The starting design was a nanobody (VHH) of 121 residues, modelled against adenosylcobinamide kinase from Salipaludibacillus. Each chain is numbered sequentially, so binder positions do not follow an antibody numbering scheme.

Target sequence: MIVFISGGARSGKSRFAEAMTCDCYDESRRQGSGGKLIYVATARHTDLEMTERINRHRHERDEAWQTVEEPLDLLATVMTAGDGDVILIDCLTVWLNNRLFASNWNGENALLHELSEIMSQVDMKKLQLIFVSNDVNEGIPVDNELVTSYIATLERVHRFVVSQADHVYQVVAGIPIQWKGEGT

Starting design: QVQLVESGGGSVQAGGSLRLSCAASGVTVGFSSMGWFRQAPGKQREFVAAISFILEKTYYADSVKGRFTITRDNAKNTMYLQMDSLKPEDTAVYYCNARGYYDDSGVTDYWGQGTQVTVSS

In silico complex, binder last:
Amino acid sequence: MIVFISGGARSGKSRFAEAMTCDCYDESRRQGSGGKLIYVATARHTDLEMTERINRHRHERDEAWQTVEEPLDLLATVMTAGDGDVILIDCLTVWLNNRLFASNWNGENALLHELSEIMSQVDMKKLQLIFVSNDVNEGIPVDNELVTSYIATLERVHRFVVSQADHVYQVVAGIPIQWKGEGT
Amino acid sequence: QVQLVESGGGSVQAGGSLRLSCAASGVTVGFSSMGWFRQAPGKQREFVAAISFILEKTYYADSVKGRFTITRDNAKNTMYLQMDSLKPEDTAVYYCNARGYYDDSGVTDYWGQGTQVTVSS
Repeated sequence: MIVFISGGARSGKSRFAEAMTCDCYDESRRQGSGGKLIYVATARHTDLEMTERINRHRHERDEAWQTVEEPLDLLATVMTAGDGDVILIDCLTVWLNNRLFASNWNGENALLHELSEIMSQVDMKKLQLIFVSNDVNEGIPVDNELVTSYIATLERVHRFVVSQADHVYQVVAGIPIQWKGEGT
Repeated sequence: QVQLVESGGGSVQAGGSLRLSCAASGVTVGFSSMGWFRQAPGKQREFVAAISFILEKTYYADSVKGRFTITRDNAKNTMYLQMDSLKPEDTAVYYCNARGYYDDSGVTDYWGQGTQVTVSS
């Protein structure tokens, strides 16, 4: 299962994504999955607030978050996942920034190919993959070619992930709005 | 402060029915899910039923499928567990649980104090 969650800065998207991921993990466990609960941080400096919040989960649900710092190679991280793992990727915005400015940047098409391979792993391993990203085009005109190229690439990445997602949410002022998918 | 209060527990004969209620008070936060767990004396707490508001799904333990029904009254911030065809093995303390995610401490699990259910043969 693939979920895409977007929102602006301080929208509450990370808290919603954490809750969604926990609910997915609970469902997976109740269905007899032995999968793990994984937080993937794409920032080169892990968000200490989010990491501390994740580490406080310890109740009767036996939630044992594993934290992975992976700023560049999301495909390798997903390739090492076990069957039925529930994975929160925080976030695509920072990941794309890291990839775009890496010395081994190999173009947008290579990036989309990697995302396509990640989606194959979701199906093969019965993964639950939750992506967090920022809203595209939130109001500021940009007159810098590099920033414009980043925004265009991020928009393509978002379109691809949304096309593959079973559920799509936008979090606005703490309120989640579902744009794709209906729970059953 | 969020508080969960269970009610509707009691004693019934095997084959009878009970309806548990879980009322949330102090709610300025959104819940992602609510559920019921139970614990018999000398046993570990076990999952009974849950509703995920985010996933819009209900879940049941295999031991209660077809006999128990979880529902929500959105207007009253109350969750219900309808328990039909009760068996002696359903005897336990039933705990309400809710997961909140809007408070400043992040994702938080809330627990009620429990209500006793006793099913006699």

All structures and binding effects described here were computed, and none should be taken as an experimental result.

The nanobody lay along a target helix running from about R15 to R30. Binder S33 in CDR1 and S52 in CDR2 formed hydrogen bonds to target D23, while binder I54 covered target F16, A19 and M20. Further along, binder K57 and Y59 engaged target E27. From CDR3, Y101 and V107 rested on the early turns of the helix, and R99 formed salt bridges with target D23, D26 and E63. The framework also reached the target, with F47 against target R30, and R45 and W111 against target E60. Each variant was compared with the parent, meaning the best design up to that point.

The variant L55Y+R99S was a poorer predicted binder than the starting design. In the parent, L55 of CDR2 lay against target D23 and C24, and R99 of CDR3 paired with nearby acidic residues despite the like charge of target R61. The variant could not be placed reliably on the target. Serine cannot replace those salt bridges, but the bulkier tyrosine may also have contributed.

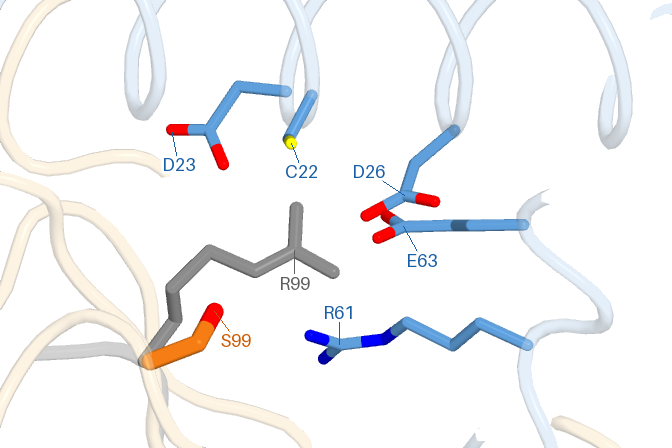
R99S laid onto the parent's pose near target C22, D23, D26, R61 and E63, with the old side chain in gray, the new one in orange and target residues in blue. Each close-up shows one of several predicted models, with close polar atoms joined by dashes; the discussion ignores those that don't recur across predictions.

With S32N+E56H, the modelled interaction became weaker. Binder S32 in CDR1 had only grazed target A19 and D23, and E56 in CDR2 had rested against target G183. No dependable pose emerged, so the effect of enlarging the serine could not be separated from that of replacing the acidic side chain.

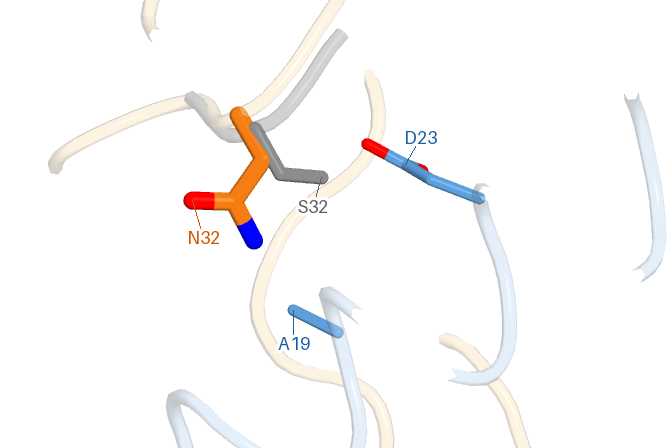
S32N superimposed on the parent's pose, beside target A19 and D23.

S52N, in CDR2, gave a poorer predicted binder. The parent's serine hydroxyl formed a hydrogen bond to target D23, whereas the variant's position was uncertain. Asparagine can also donate hydrogen bonds, but its longer side chain may not have fitted the space beside the carboxylate.

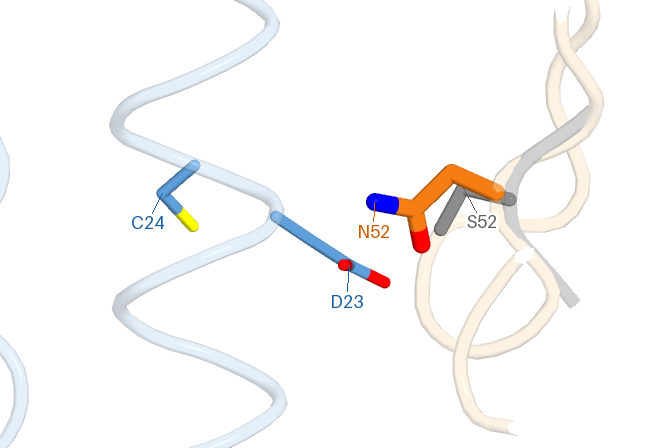
S52N overlaid on the parent's pose, with target D23 and C24.

D103L, in CDR3, weakened the modelled interaction. The aspartate had made only marginal contact with target R15, and the leucine variant had no well-defined pose. An attraction to this basic part of the target may have been lost, although so faint a contact explains little.

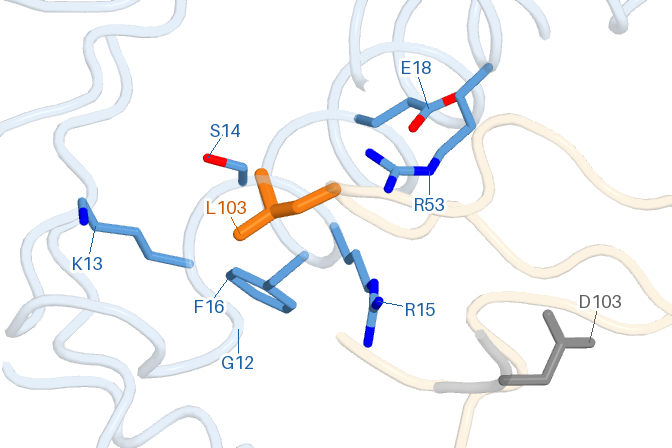
D103L placed on the parent's pose among target G12, K13, S14, R15, F16, E18 and R53.

Substituting N97W+G106R in CDR3 produced a poorer predicted binder. Binder N97 had been hydrogen-bonded to target R61, and G106 had just reached target R53. The variant's placement was unresolved. Tryptophan put a large ring where a small polar group had served, and arginine added positive charge near a target arginine, so either could have been responsible.

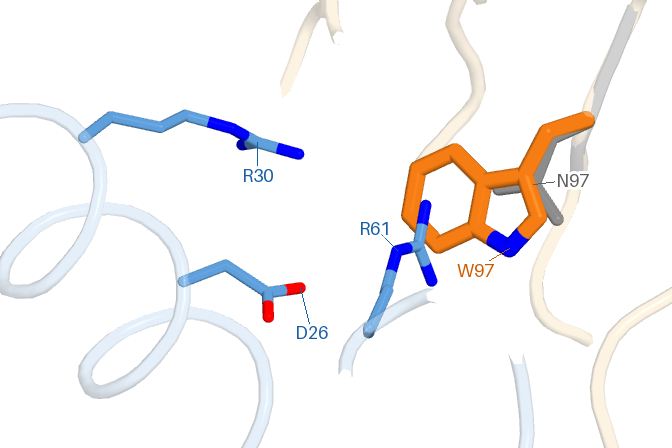
N97W laid onto the parent's pose, with target D26, R30 and R61.

The modelled interaction was weaker for L55K+R99H, which had no reliable pose. Lysine replaced the compact hydrophobic side chain that had met target D23 and C24. Histidine, shorter than arginine and mostly uncharged, would be unlikely to maintain the salt bridges to target D23, D26 and E63. Because the same positions again changed together, their contributions remained entangled.

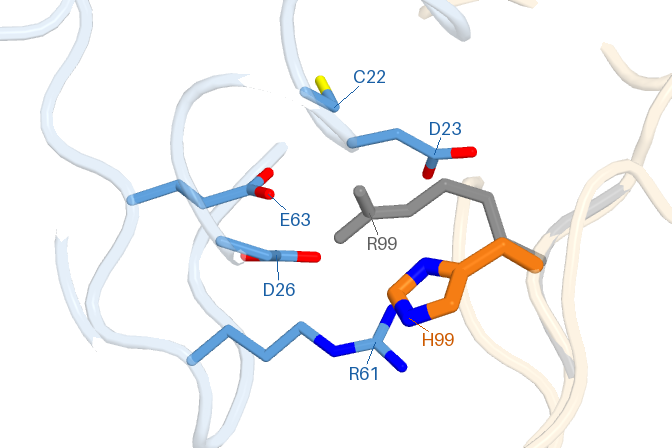
R99H superimposed on the parent's pose near target C22, D23, D26, R61 and E63.

D104Y, in CDR3, yielded a better predicted binder and became the parent. Both the aspartate and the tyrosine merely brushed target R15, so the contacts did not account for the gain. An aromatic ring can lie favorably against an arginine, but no such close contact was evident in this model.

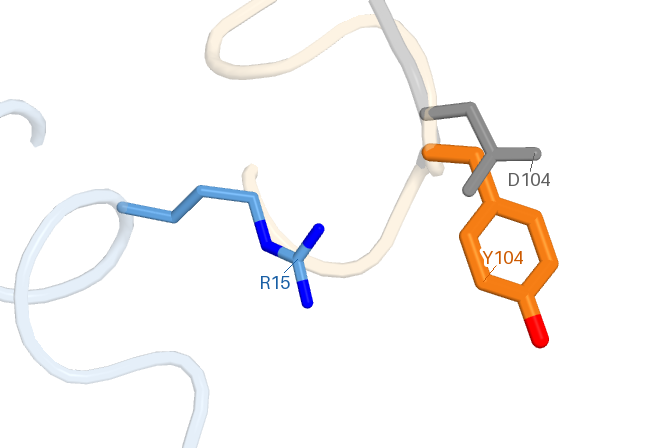
D104Y beside target R15.

Adding G30R in CDR1 strengthened the modelled interaction, and this substitution was carried forward with D104Y. The glycine had made no consistent contact with the target. The arginine reached a target loop, lying against G174 and forming a hydrogen bond to its backbone. Its length probably allowed the binder to use a polar group beyond the central helix.

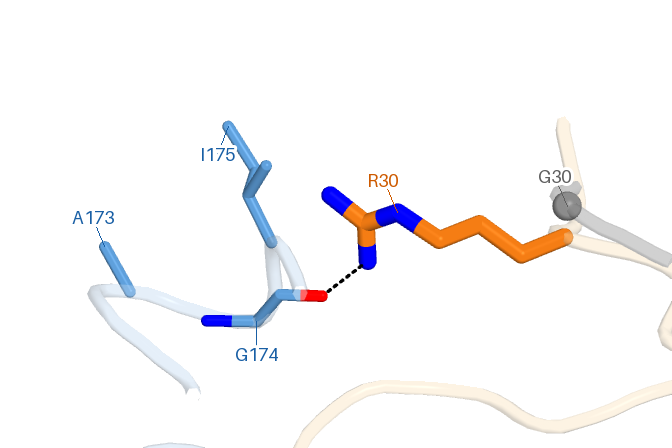
G30R with target A173, G174 and I175.

S33N+S52N was a much poorer predicted binder than this new parent. By then, binder S33 was only in light contact with target D23, while S52 retained its hydrogen bond to that residue. The variant could not be positioned with any certainty. Enlarging both serines may have crowded the aspartate, though the pair did not reveal how much each substitution mattered.

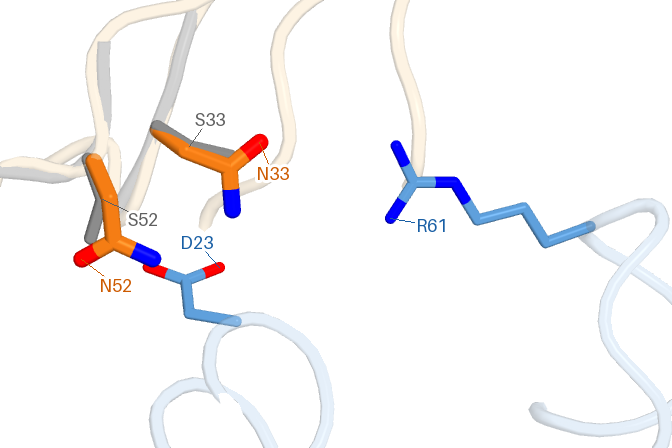
S33N+S52N overlaid on the parent's pose, with target D23 and R61.

S33N alone also made the modelled interaction much weaker. Where the serine had scarcely met target D23, the asparagine pressed against it and formed a hydrogen bond. These contacts did not explain the loss, and they showed that an additional hydrogen bond need not improve a design as a whole.

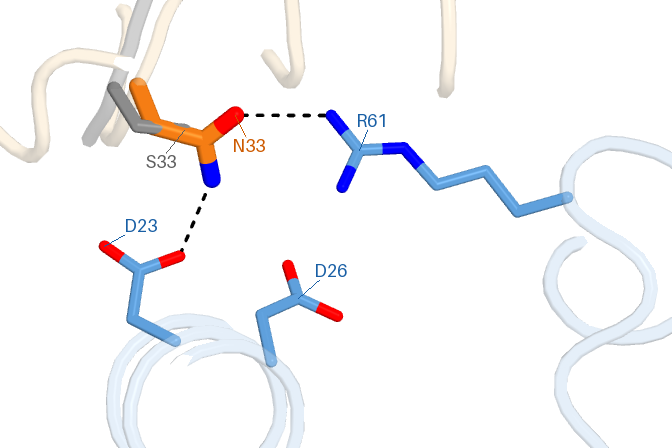
S33N near target D23, D26 and R61.

The CDR3 pair Y101D+Y104F gave a far poorer predicted binder. In the parent, Y101 spread across target R15, F16 and A19, and Y104 had come to rest against target R10. No trustworthy pose was found for the variant. Exchanging a broad ring for a small carboxylate over a partly hydrophobic surface seems the likelier cause, but removal of the hydroxyl at position 104 was not tested separately.

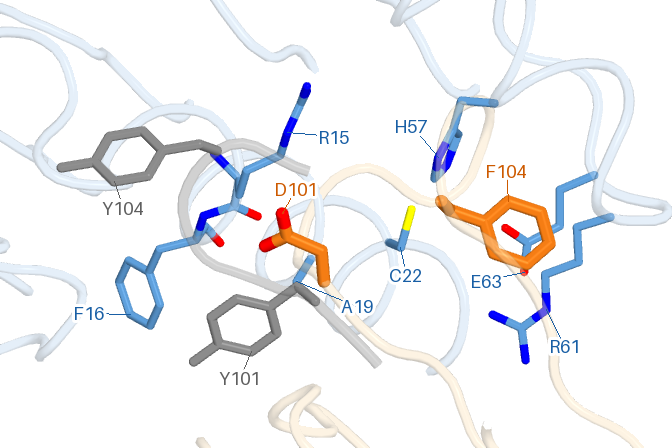
Y101D+Y104F placed on the parent's pose, with target R15, F16, A19, C22, H57, R61 and E63.

With S32G, the modelled interaction weakened sharply. Binder S32 formed a hydrogen bond to target D23 in this parent, and the glycine variant had no settled placement. Glycine lacks the hydroxyl and also makes the backbone more flexible, either of which could have loosened the hold of CDR1 on the helix.

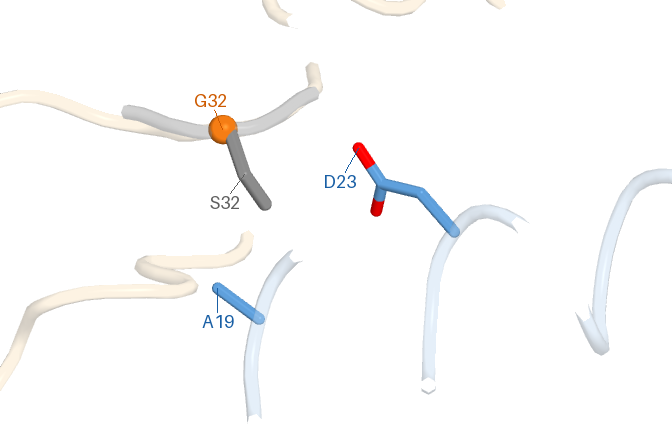
S32G laid onto the parent's pose beside target A19 and D23.

S52N, now in the background of G30R+D104Y, was a much poorer predicted binder. The serine's hydrogen bond to target D23 again gave way to an uncertain pose. The gains made in the other loops evidently did not compensate for this change in CDR2.

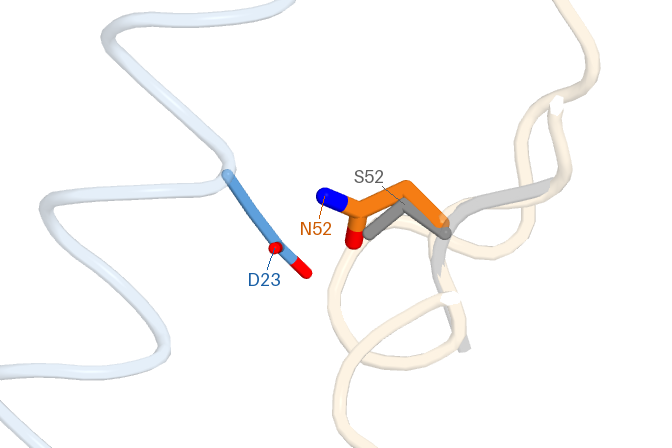
S52N superimposed on the parent's pose next to target D23.

D103V+G106P strengthened the modelled interaction, and both CDR3 substitutions passed into the parent. Binder D103 had been at the edge of contact with target G174, whereas the valine sat against target G12. Likewise, G106 had only skimmed target R15 and R56, whereas the proline lay against target R53. The gain came even though binder R99 was now close to the like charge of target R58.

Proline may have stiffened the loop while both new side chains supplied compact nonpolar surface, but neither was tested alone. Since leucine at position 103 had been unfavorable in an earlier parent, hydrophobicity there was not a sufficient explanation.

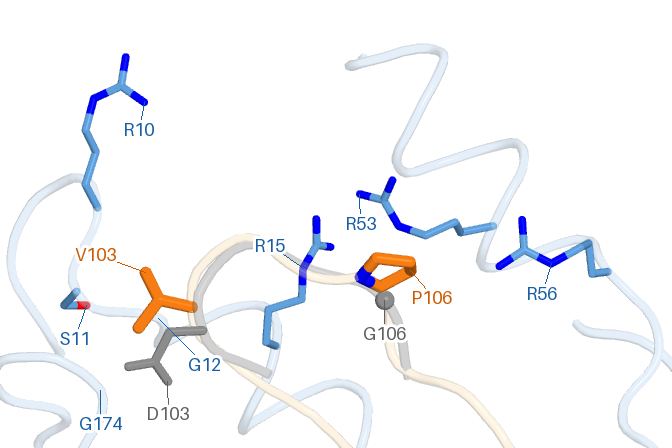
D103V+G106P among target R10, S11, G12, R15, R53, R56 and G174.

Introducing S52N into this parent left the modelled interaction far weaker. The serine still formed its hydrogen bond to target D23, and the asparagine variant could not be located reliably. The recurrence across different parents suggested a local constraint on side-chain size or geometry.

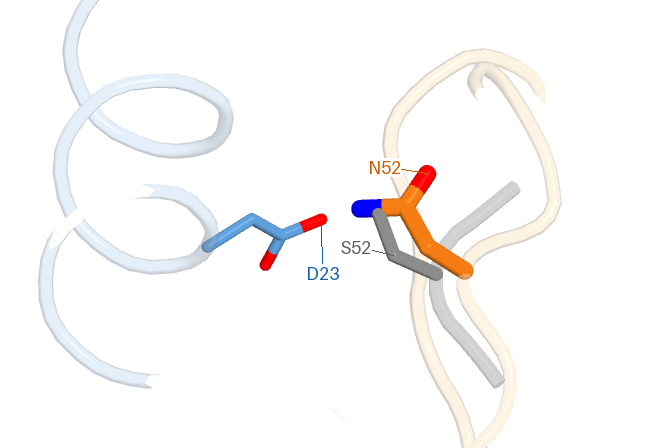
S52N overlaid on the parent's pose, with target D23.

S32T resulted in a much poorer predicted binder. The threonine lay against target A19 and did not retain the serine's hydrogen bond to target D23. Binder I54 and Y101 both lost contact with target A19, although binder R30 gained a contact with target P176. The extra methyl group may have displaced its neighbors from the helix. Together with S32G, this suggested that the position needed both a hydroxyl and very little bulk.

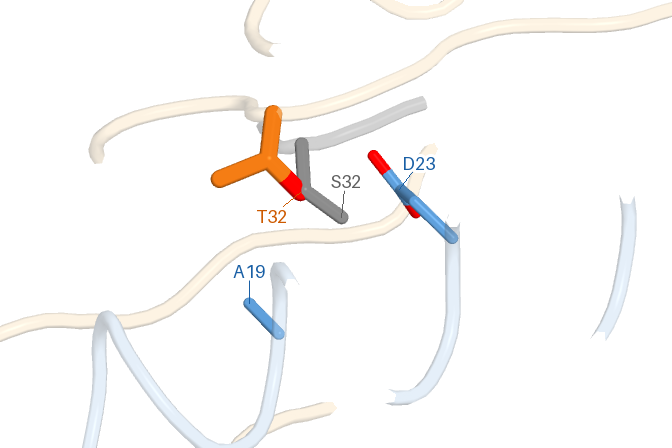
S32T beside target A19 and D23.

For V107Y, in CDR3, the modelled interaction was much weaker. The valine had nestled against target R15, E18 and A19, while the tyrosine variant lacked a dependable pose. A site that suited a short, branched side chain probably had too little room for an aromatic ring.

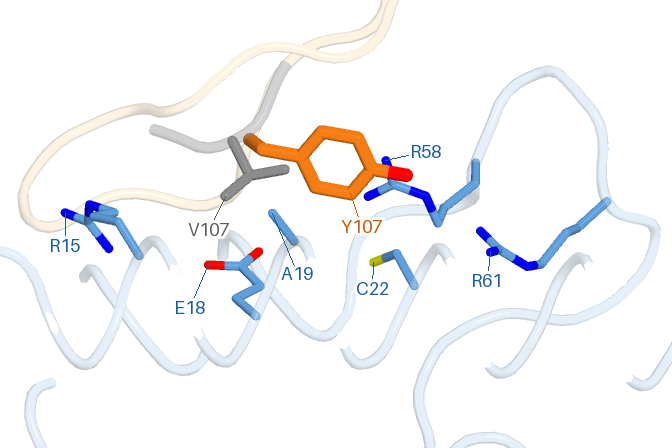
V107Y placed on the parent's pose, with target R15, E18, A19, C22, R58 and R61.

S33N+S52N, applied to the parent containing V103 and P106, was again a far poorer predicted binder. Binder S33 had lightly touched target D23 and S52 had been hydrogen-bonded to it, but the variant's placement was unresolved. This agreed with the losses seen for each substitution separately.

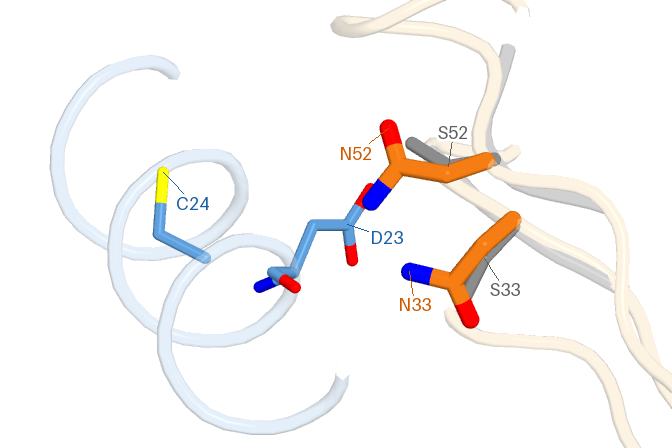
S33N+S52N laid onto the parent's pose near target D23 and C24.

The best design overall carried G30R+D103V+D104Y+G106P. It was a far better predicted binder than the starting design, and its interface was modelled with confidence.

Final design: QVQLVESGGGSVQAGGSLRLSCAASGVTVRFSSMGWFRQAPGKQREFVAAISFILEKTYYADSVKGRFTITRDNAKNTMYLQMDSLKPEDTAVYYCNARGYYVYSPVTDYWGQGTQVTVSS

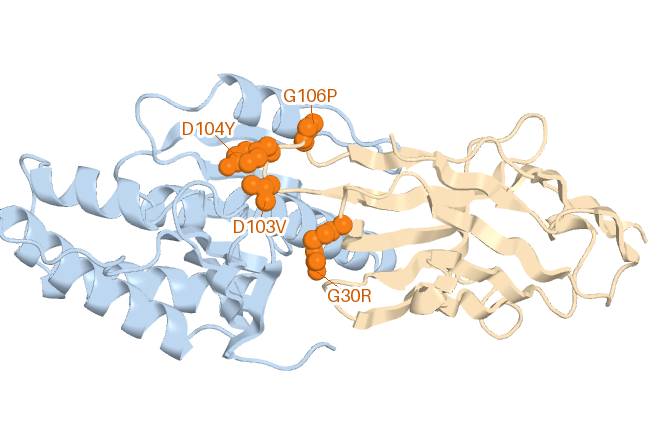
The whole final complex, with the target in pale blue, the binder in pale orange and the side chains that differ from the start as orange spheres.

Taken together, the predictions favored a binder that fitted closely around target D23. Binder S32 and S52 supplied hydrogen bonds to it from short side chains, and serine was also preferred to asparagine at position 33. Binder R99 formed salt bridges with target D23 and D26, and K57 and Y59 engaged target E27. Beside this acidic patch, binder I54 and Y101 covered the surface around target F16 and A19, L55 met target C24, and V107 fitted against target R15, E18 and A19. The case for R99, L55 and Y101 rested on their contacts and on paired substitutions, while I54, K57 and Y59 were never varied.

The predicted gains came from the margins of this site. They favored tyrosine at binder position 104, finally lying against target R10, and the combination of V103 and P106 against target G12 and R53. Arginine at binder position 30 was also favored, although its contact with target G174 did not persist in the final model. The models argued against enlarging binder positions 32, 33 and 52, removing the hydroxyl at 32, placing leucine at 103 or tyrosine at 107, and making combined changes that gave up R99 or Y101.